This handout follows a small designed protein, a minibinder, as edits are tried on its interface with a fumarylacetoacetate hydrolase family protein from Microbacterium, possibly one domain of it. Every structure and every binding verdict here comes from computation; none comes from an experiment.

Target sequence: MLIGRALVDGRAVDVRWSPDGPVPISVPDDGDDIACGGHDIAGPRADAELIAPAAPVVLVGIAQNGPRHPAPVQAWLKSPRTIVPSGRTVRLRRDAGQSVAEGEIAVVIGRDCTELTAATAERFVRGVTAVNDLSSPDRTVIDVRNFESKSGVGYTPLGPWIDTAADIDRVALGLEIDGAVVAQTDAAALPVSIRDCLAYVASWTPLGPGDVVMTGAPFSAAAVQPGRRIDVIVGGVRLTTPTS

Starting binder sequence: MRKIYSVEIYDPEEAGRVLRKFAEEGREGELFELAQEFKEKFNEENDYRVAISYNANTQELTITVESDDEEDLDEKIEEALDEFVDILEEELEK

Co-folded model of the target and the binder:
């Protein structure tokens, strides 16, 4: 099931995808089947504006999930205020060096993570979505904590849908620039699995419903110039970010 | 257990040379398609799994092997890489 959020009559509401437009739903955040989606509470709203499908309190990035740093990965915190919906134009910083698109699988947490292990990780997952962990990596020479490199306005395009049926062990990940495929990979390619990343993060910090973990881009990063369109594809979910 | 091996298009070995030819001929779209097809077929036929990643920006191919058995991971990577390179070479001959 594809679920997300939309503005309906000026209010953010949970929705599910339908061919007739977003359908307002009630999403449970407690119980055994958080990946089920929700219950319809109204008819389709073709006029609803999609927004980012999650509003996390905690937005976690995973660093060093790459071939030369296969373990341990290192978690860092990205400002949730950098989140923007699919379709929002992002103005890339000119004062921070080369801009890089980092297409990543984002995990949306579905309930409080009390005793999350690699073996049980999927039980805490609402689903996956696409994220672009936009970066100015030249700044990491000065600030190793990812503040300057990651905190640009709109530097976390997210969505537009959460796939509640996605397999966190296998889901595909692609990156396109101006419609041309630049990278293709998947969750099984990650040096440290999504399960192990979630178990690591949950061992150090609380995670609850709506929180987001970006699982790394070791094979899905590319330099981007202002004016290019960036698409991140996670399974069947396409996140589009025009830039200026 | 996962083990990873990466090849750049300028590596002098067979895999690098074959990848470079796809890149020089503008055929990286075919490479993405062949990688997906190979992964699906290989994973149906074997008791260990592969993932294949390609990034045209970094010009690097990566093979990831996942197996419950830590032994022979190097041999499994070599086997998967050799089979995939053979498929790429056959496509270039068409």
């Amino acid at each position: 099931m594809l679920i997300g959020r939309a503005l309906v009559d000026g209010r953010a509401v949970d929705v599910r995808w339908s061919p007739d437009g977003p359908v307002p739903i009630s999403v449970p955040d407690d119980g055994d089947d958080i990946a089920c989606g929700g219950h319809d509470i109204a008819g389709p709203r073709a006029d609803a504006e999609l927004i980012a499908p999650a509003a996390p309190v905690v937005l976690v990035g995973i660093a060093q999930n790459g071939p030369r740093h296969p373990a341990p990965v290192q978690a860092w915190l990205k400002s949730p205020r950098t989140i923007v919906p699919s379709g929002r134009t992002v103005r890339l910083r000119r004062d921070a060096g080369q801009s890089v698109a980092e297409g990543e699988i984002a995990v949306v947490i579905g309930r409080d993570c009390t005793e999350l292990t690699a073996a049980t990780a999927e039980r805490f997952v609402r689903g996956v979505t696409a994220v672009n962990d936009l970066s100015s990596p030249d700044r990491t020479v000065i600030d190793v904590r990812n503040f300057e490199s990651k905190s640009g306005v709109g530097y976390t395009p997210l969505g537009p849908w959460i796939d509640t049926a996605a397999d966190i062990d296998r889901v595909a990940l692609g990156l396109e620039i101006d419609g041309a495929v630049v990278a293709q990979t998947d969750a099984a390619a990650l040096p440290v699995s999504i399960r192990d990343c979630l178990a690591y993060v949950a061992s150090w910090t609380p995670l609850g419903p709506g929180d987001v973990v970006m699982t790394g881009a070791p094979f899905s990063a590319a330099a981007v110039q202002p004016g290019r369109r960036i698409d991140v594809i996670v399974g069947g979910v396409r996140l589009t970010t025009p830039t200026s | 257990m996962r083990k990873i091996y990466s090849v750049e298009i300028y590596d002098p070995e067979e895999a690098g040379r074959v990848l470079r030819k796809f890149a020089e001929e503008g055929r990286e779209g075919e490479l993405f398609e062949l990688a997906q097809e190979f992964k699906e077929k290989f994973n149906e036929e074997n008791d260990y799994r592969v993932a294949i990643s390609y990034n045209a920006n970094t010009q690097e191919l990566t093979i990831t092997v996942e197996s419950d058995d830590e032994e022979d991971l190097d041999e499994k990577i070599e086997e998967a890489l050799d089979e995939f390179v053979d498929i790429l070479e056959e496509e270039l001959e068409k």

The starting design lies against the target strand Val181 to Asp186, the helical stretch Ala187 to Ala189, and nearby loops. On the binder's first strand, Arg2 hydrogen-bonds to the target backbone at Ala187, Ala188 and Leu190, while Ile4 rests against Pro67 and Pro191. From helix 2, Phe32 covers target Val181, Ala183 and Gln184, and Lys39 forms a salt bridge with Asp186. On strand 2, Tyr54 pairs backbone to backbone with target Gln184, as the loop residue Ala56 does with Val182. Asn55 reaches the target backbone at Phe219 and Ala221. Binder Arg49 lies near target Arg170, which carries the same charge.

Each candidate below is compared with the working design, meaning the best so far. Try to answer each question before reading on.

### Candidate 1: Arg49→Tyr + Thr62→Ala

What happens when strand 2 swaps a charged residue for an aromatic one and strand 3 loses a small polar group?

Prediction: the pair is predicted to be advantageous, and both edits are carried forward. Arg49 sat near target Arg170; Tyr49 lies against Arg170 and Ala188 and hydrogen-bonds to Asp186. Residue 62 touches Phe219 before and after. Relief from like charge may help, though the two edits are not separated.

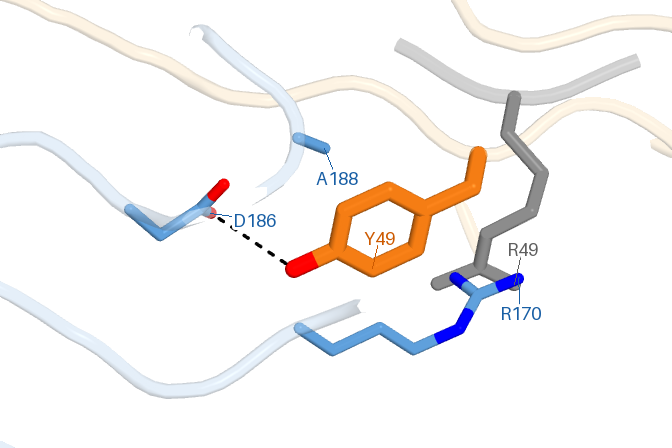
Arg49→Tyr beside target Arg170, Asp186 and Ala188, with the old side chain gray, the new one orange and the target's residues blue. The close-ups each come from a single predicted structure, whose polar contacts are dashed; a bond that most other predictions lack is treated as absent in the text.

### Candidate 2: Arg2→Val + Tyr54→Phe

Can strand 1 give up a positive charge while strand 2 gives up a hydroxyl?

Prediction: predicted binding is weaker, so the working design stays as it is. Arg2, which now forms a salt bridge with target Asp196, becomes a valine with no lasting contact. Phe54 keeps the backbone pairing with Gln184 and still covers Val181 and Gln184, adding Ala183. The lost charge at position 2 is the likelier cost.

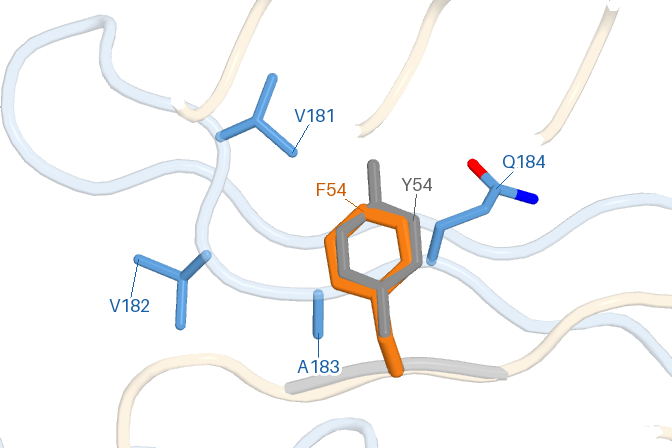
Tyr54→Phe beside target Val181, Val182, Ala183 and Gln184.

### Candidate 3: Arg2→Gly + Glu60→Gln

What if position 2 loses its side chain altogether, and Glu60 on strand 3 loses its charge?

Prediction: this pair is expected to reduce affinity, and neither edit is kept. Gly2 cannot replace the salt bridge to target Asp196. Residue 60 stays against Phe219 either way. Binder Glu8 gains a salt bridge with target Arg68, but Tyr5 loses its hydrogen bond to the backbone of Ala189. The missing charge at position 2 may again matter.

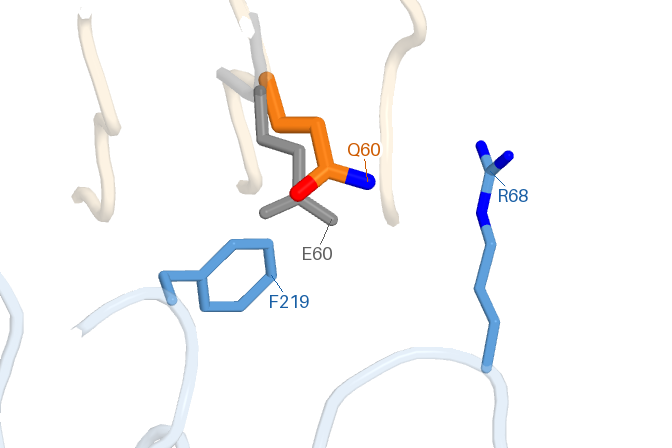
Glu60→Gln beside target Arg68 and Phe219.

### Candidate 4: Arg2→Met + Thr64→Ile

Does more greasy surface help, at the start of strand 1 and on strand 3?

Prediction: the pair is predicted to be strongly damaging, and the working design is unchanged. Met2 finds no stable partner in place of Asp196. Ile64 touches target Ala188 as well as Ala189, where Thr64 met only Ala189. Added greasy contact evidently does not compensate, but the share of each edit is unknown.

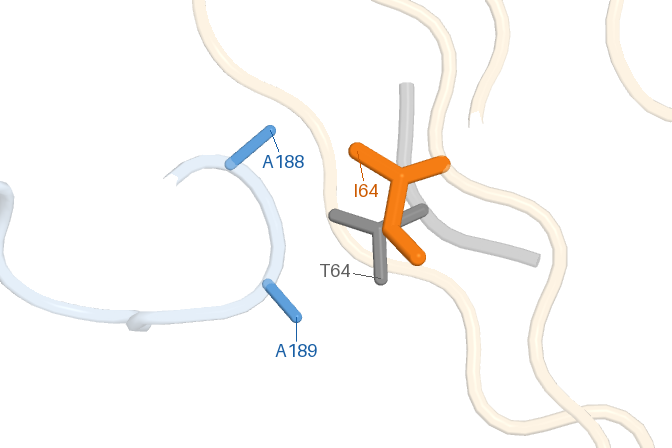
Thr64→Ile beside target Ala188 and Ala189.

### Candidate 5: Gln36→Glu + Asn57→Gln

How much do a new negative charge on helix 2 and a longer amide in the loop matter?

Prediction: predicted binding is essentially unchanged, and the edits are not adopted. Gln36 had only a glancing contact with target Gln184, and Glu36 has none that lasts. Gln57 keeps Asn57's hydrogen bond to the backbone of Ala223 and its contact with Ala222, which fits the shared amide chemistry. The binder also shifts: Arg2 regains the backbone of Ala187 and Ala188, while Tyr5 lets go of Ala189, Leu190 and Pro191.

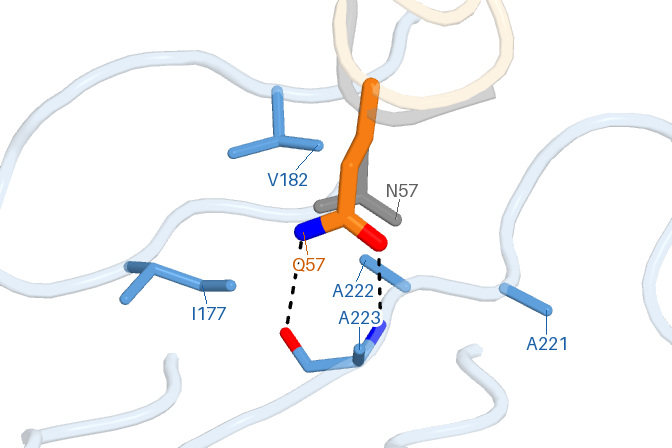
Asn57→Gln beside target Ile177, Val182, Ala221, Ala222 and Ala223.

### Candidate 6: Tyr49→Arg + Glu60→Gln

What if position 49 returns to arginine while Glu60 becomes neutral?

Prediction: the swap is tolerated, with predicted binding about the same, and the working design keeps Tyr49 and Glu60. Arg49 again faces the like charge of target Arg170 and loses the hydrogen bond to Asp186. Gln60 touches Pro67 as well as Phe219. The binder shifts, and Ser6 gains hydrogen bonds to Arg68, which may offset the losses.

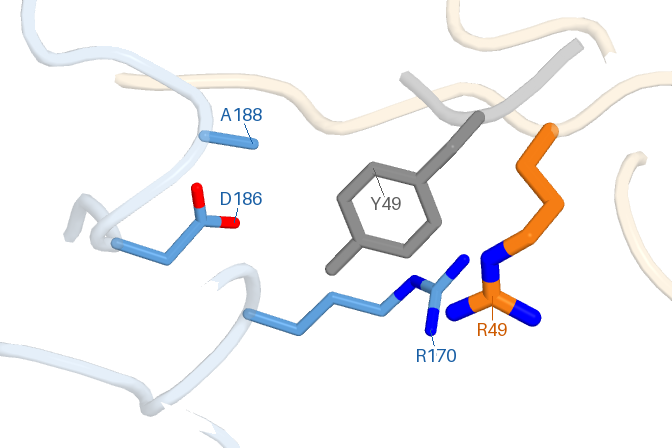
Tyr49→Arg beside target Arg170, Asp186 and Ala188.

### Candidate 7: Arg2→Lys + Tyr5→Phe

Can strand 1 take a different positive charge at position 2 and lose the hydroxyl at position 5?

Prediction: predicted binding holds level, and the edits are set aside. Lys2 trades the salt bridge to target Asp196 for hydrogen bonds to the backbone of Ala188 and Leu190. Phe5 loses Tyr5's hydrogen bond to the backbone of Ala189 and its contacts with Leu190 and Pro191. Keeping a positive charge at position 2 may help balance that loss.

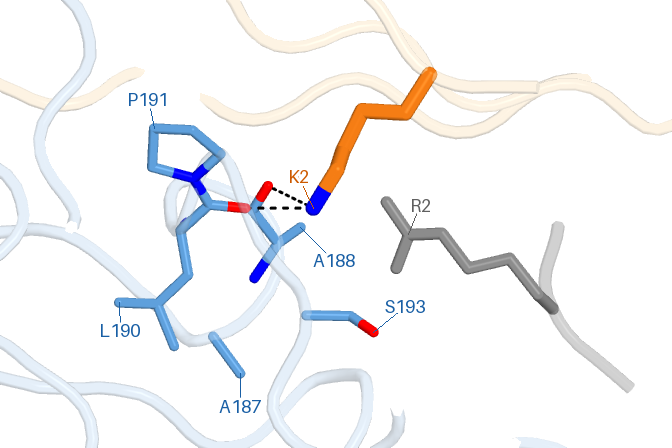
Arg2→Lys near target Ala187, Ala188, Leu190, Pro191 and Ser193, with the earlier binder laid onto the new pose.

### Candidate 8: Ile52→Lys + Tyr54→Phe

What does a charged residue do in the middle of strand 2, next to an aromatic trimmed of its hydroxyl?

Prediction: the modelled interaction gets much weaker, and nothing is carried forward. Ile52 only grazed target Gln184 and Thr185, while Tyr54 covered Val181 and Gln184. With both edits, the model cannot settle on a reliable placement, so new contacts cannot be read. Putting charge where a greasy residue sat is one plausible cause.

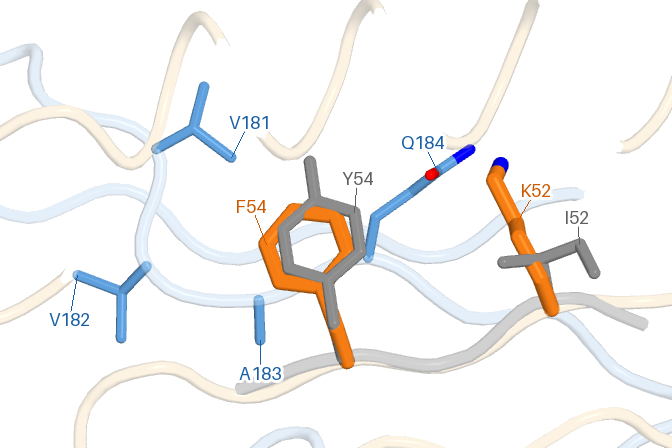
Ile52→Lys and Tyr54→Phe near target Val181, Val182, Ala183 and Gln184.

### Candidate 9: Tyr5→Phe + Glu60→Lys

Can strand 3 reverse its charge at position 60 while Tyr5 loses its hydroxyl?

Prediction: predicted binding is reduced, and the working design stands. Phe5 again loses the contacts Tyr5 made with target Ala189, Leu190 and Pro191. Lys60 still touches Phe219, as Glu60 did. Target Arg68 is close to this site, so reversing the charge may bring repulsion.

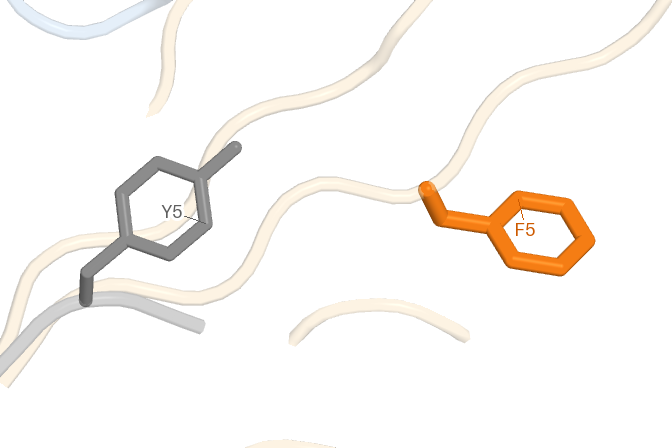
Tyr5→Phe, with the earlier binder laid onto the new pose and no target residue close enough to be drawn.

### Candidate 10: Tyr5→Phe + Ala51→Lys

What if small Ala51 on strand 2 becomes long and charged, alongside the same change at position 5?

Prediction: the pair is expected to reduce affinity greatly, and it is not kept. Phe5 now touches target Asp169 and Ala188. Lys51 hydrogen-bonds to the backbone of Arg170, whereas Ala51 rested on Ala188. Meanwhile Asp186 loses both its salt bridge with Lys39 and its hydrogen bond with Tyr49. Since Tyr5→Phe appeared in a level result earlier, the bulk and charge of Lys51 are the likelier problem.

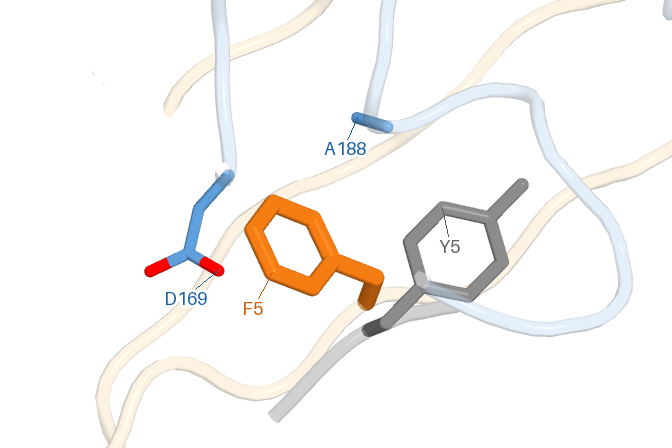
Tyr5→Phe beside target Asp169 and Ala188, with the earlier binder laid onto the new pose.

### Candidate 11: Tyr5→Trp + Ser53→Asp

Can strand 1 hold a larger aromatic while strand 2 takes on a negative charge?

Prediction: the combination is predicted to be severely damaging, and the working design does not change. Tyr5 contacted target Ala189, Leu190 and Pro191; Ser53 hydrogen-bonded to Thr185 and touched Phe219. Neither replacement is placed with any certainty. The extra size or the new charge may be to blame, and nothing here separates them.

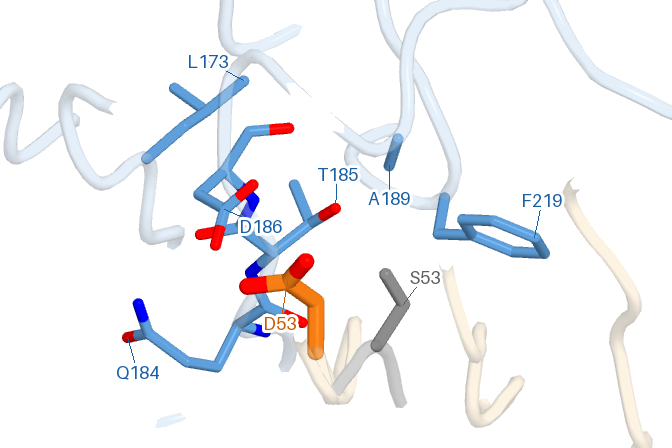
Ser53→Asp near target Leu173, Gln184, Thr185, Asp186, Ala189 and Phe219, with the variant laid onto the earlier design's pose.

### Candidate 12: Arg2→Lys + Gln36→Lys + Ala62→Gly

What do two lysines and a smaller residue on strand 3 do together?

Prediction: predicted binding is stronger, and all three edits join the working design. Lys2 replaces the salt bridge to target Asp196 with hydrogen bonds to the backbone of Ala188 and Leu190. Lys36 only skims Gln184, as Gln36 did, and Gly62 has little left of the contact with Phe219. Ile4 gains Ala189 and Pro191 as Tyr5 lets go of its partners. The new backbone bonds may contribute, but credit cannot be divided.

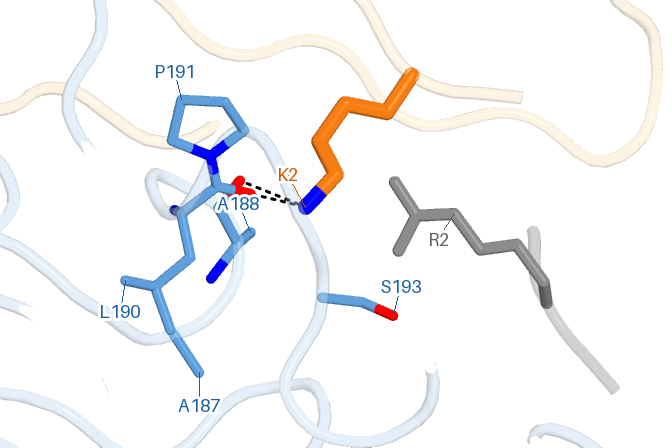
Arg2→Lys near target Ala187, Ala188, Leu190, Pro191 and Ser193, with the earlier binder laid onto the new pose.

### Candidate 13: Lys2→Leu + Lys36→Asp

Does the working design need its new lysines, or will a greasy residue and an acid serve?

Prediction: the modelled interaction gets weaker, and both lysines stay. Leu2 has no steady contact, where Lys2 held the target backbone at Ala188 and Leu190. Asp36 gains a hydrogen bond to Gln184. That gain does not make up the difference, perhaps because leucine's side chain cannot hydrogen-bond.

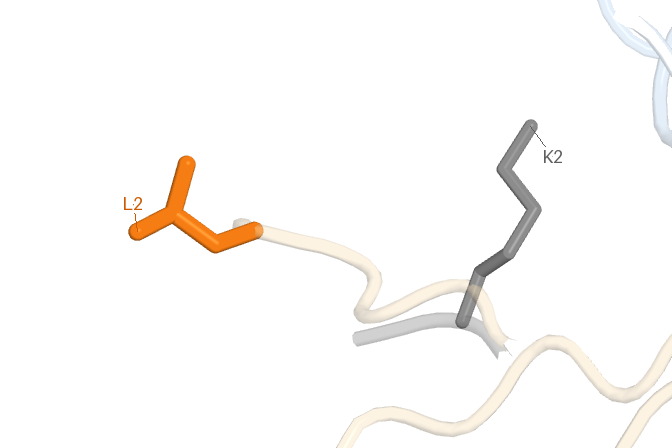
Lys2→Leu, with the earlier binder laid onto the new pose and no target residue close enough to be drawn.

### Candidate 14: Ile4→Gln + Ile9→Ala

What if strand 1 turns polar at position 4 and the loop residue at position 9 shrinks?

Prediction: the pair is expected to enhance affinity, and both edits are carried forward. Ile4 rested on target Ala189 and Pro191; Gln4 hydrogen-bonds to the backbone of Ala189 and touches Phe219. Residue 9 has no lasting contact before or after. A polar side chain able to hydrogen-bond plausibly suits position 4, though Ile9→Ala cannot be ruled out as a contributor.

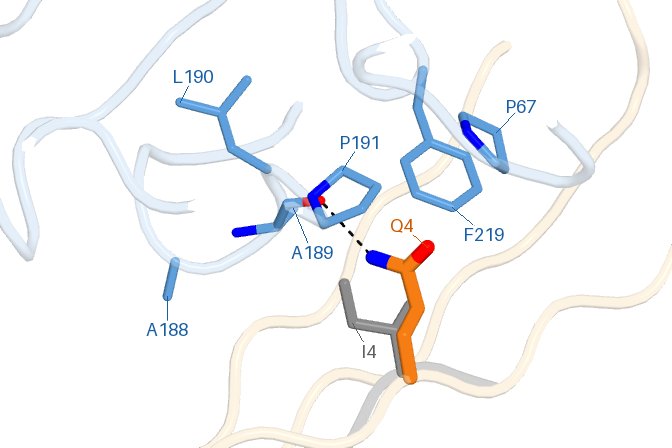
Ile4→Gln near target Pro67, Ala188, Ala189, Leu190, Pro191 and Phe219.

### Candidate 15: Phe32→Tyr + Tyr49→Gln + Asn55→Asp

Can three central contacts change at once, gaining a hydroxyl, losing a ring and gaining a charge?

Prediction: the trio is predicted to be highly damaging, and the working design is retained. Phe32 covered target Val181 through Gln184, Tyr49 hydrogen-bonded to Asp186, and Asn55 held the backbone of Phe219 and Ala221. The model gives no dependable position for any replacement. Asn55→Asp swaps a neutral amide for a charge, which may hurt, but the trio hides each edit's share.

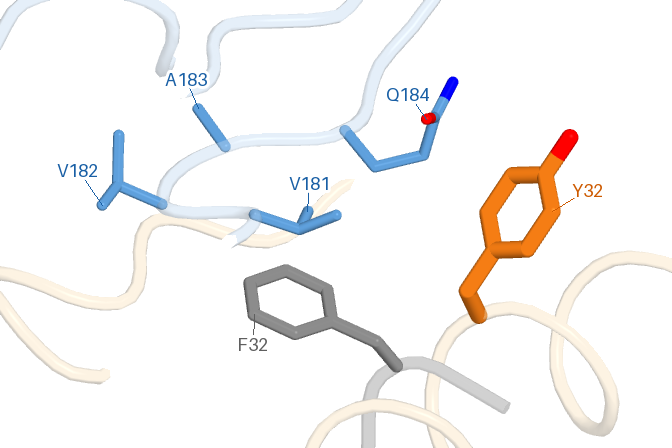
Phe32→Tyr near target Val181, Val182, Ala183 and Gln184.

### Candidate 16: Lys39→Ala + Tyr49→Glu + Tyr54→Arg

What if the residues around target Asp186 lose a positive charge and gain a negative one, while Tyr54 becomes arginine?

Prediction: predicted binding is far weaker, and none of the edits is kept. Ala39 loses the salt bridge to Asp186, and Glu49 loses every steady contact Tyr49 had. Arg54 keeps the backbone pairing with Gln184 and adds a side-chain hydrogen bond to it. Glu49 probably suffers from sharing Asp186's negative charge.

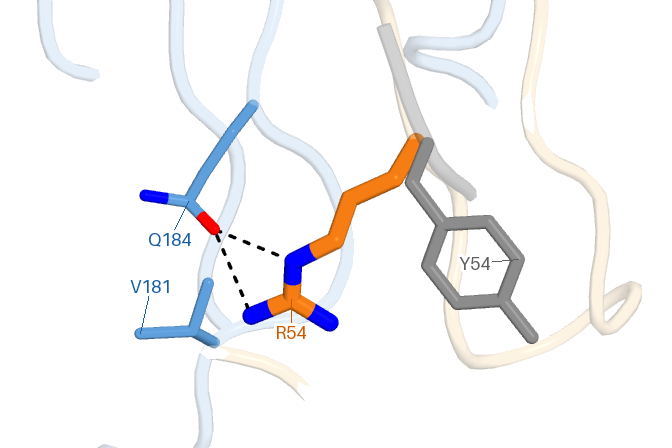
Tyr54→Arg beside target Val181 and Gln184.

### Candidate 17: Lys2→Arg + Ser6→Glu + Phe32→Tyr

Will larger or more polar side chains at three contact sites add grip?

Prediction: the trio is expected to reduce affinity, and the working design stays put. Arg2 adds the backbone of target Ala187 to Lys2's hydrogen bonds, but comes near the like charge of Arg170. Glu6 leaves Phe219 for Pro67 and the backbone of Arg68. Tyr32 gains a hydrogen bond to the backbone of Val182. These gains do not explain the decline; repulsion at Arg170 is one possible cost.

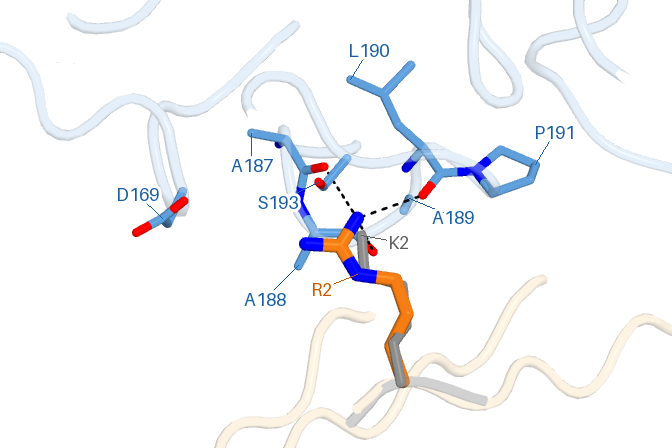
Lys2→Arg near target Asp169, Ala187, Ala188, Ala189, Leu190, Pro191 and Ser193.

### The finished design

The best design overall is the one reached with candidate 14. It differs from the start by Arg2→Lys, Ile4→Gln, Ile9→Ala, Gln36→Lys, Arg49→Tyr and Thr62→Gly, and its predicted binding is much stronger than the starting design's.

Final binder sequence: MKKQYSVEAYDPEEAGRVLRKFAEEGREGELFELAKEFKEKFNEENDYYVAISYNANTQELGITVESDDEEDLDEKIEEALDEFVDILEEELEK

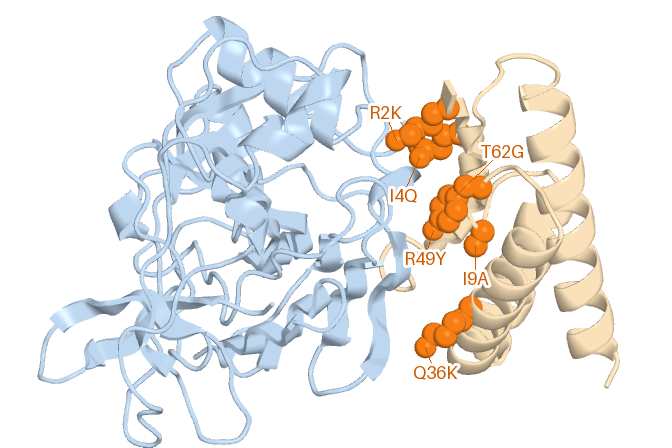
The whole final complex, with the target pale blue, the binder pale orange and the side chains that differ from the start shown as orange spheres.

### What this target wants from a binder

The predictions favor a positive side chain at position 2. Lysine there reaches the target backbone at Ala188 and Leu190, and every greasy or empty replacement comes with weaker predicted binding, though always beside another edit. At position 4, they favor a polar side chain that can hydrogen-bond to the backbone of Ala189.

Around target Asp186, the favored pattern is Lys39 for the salt bridge and Tyr49 for a hydrogen bond. Arg49 is tolerated in one pairing, so tyrosine is a preference rather than a rule; glutamine and glutamate appear only in badly weakened combinations.

Along the target strand, the predictions favor keeping Phe32 over Val181 to Gln184, and keeping Tyr54, whose replacements all appear in weaker candidates. Asn55 and Ser53 look best as small, neutral polar residues, since acids there accompany large losses. Small residues suit positions 51 and 62, and threonine suits 64. Position 57 accepts either amide.

What to avoid, on this evidence, is new charge in the middle of strand 2, greasy residues at position 2, and a negative charge facing Asp186. Extra contacts alone are a poor guide, because several candidates gain them and still fall behind. Most edits travel in company, so these lessons are best treated as predictions to test one edit at a time.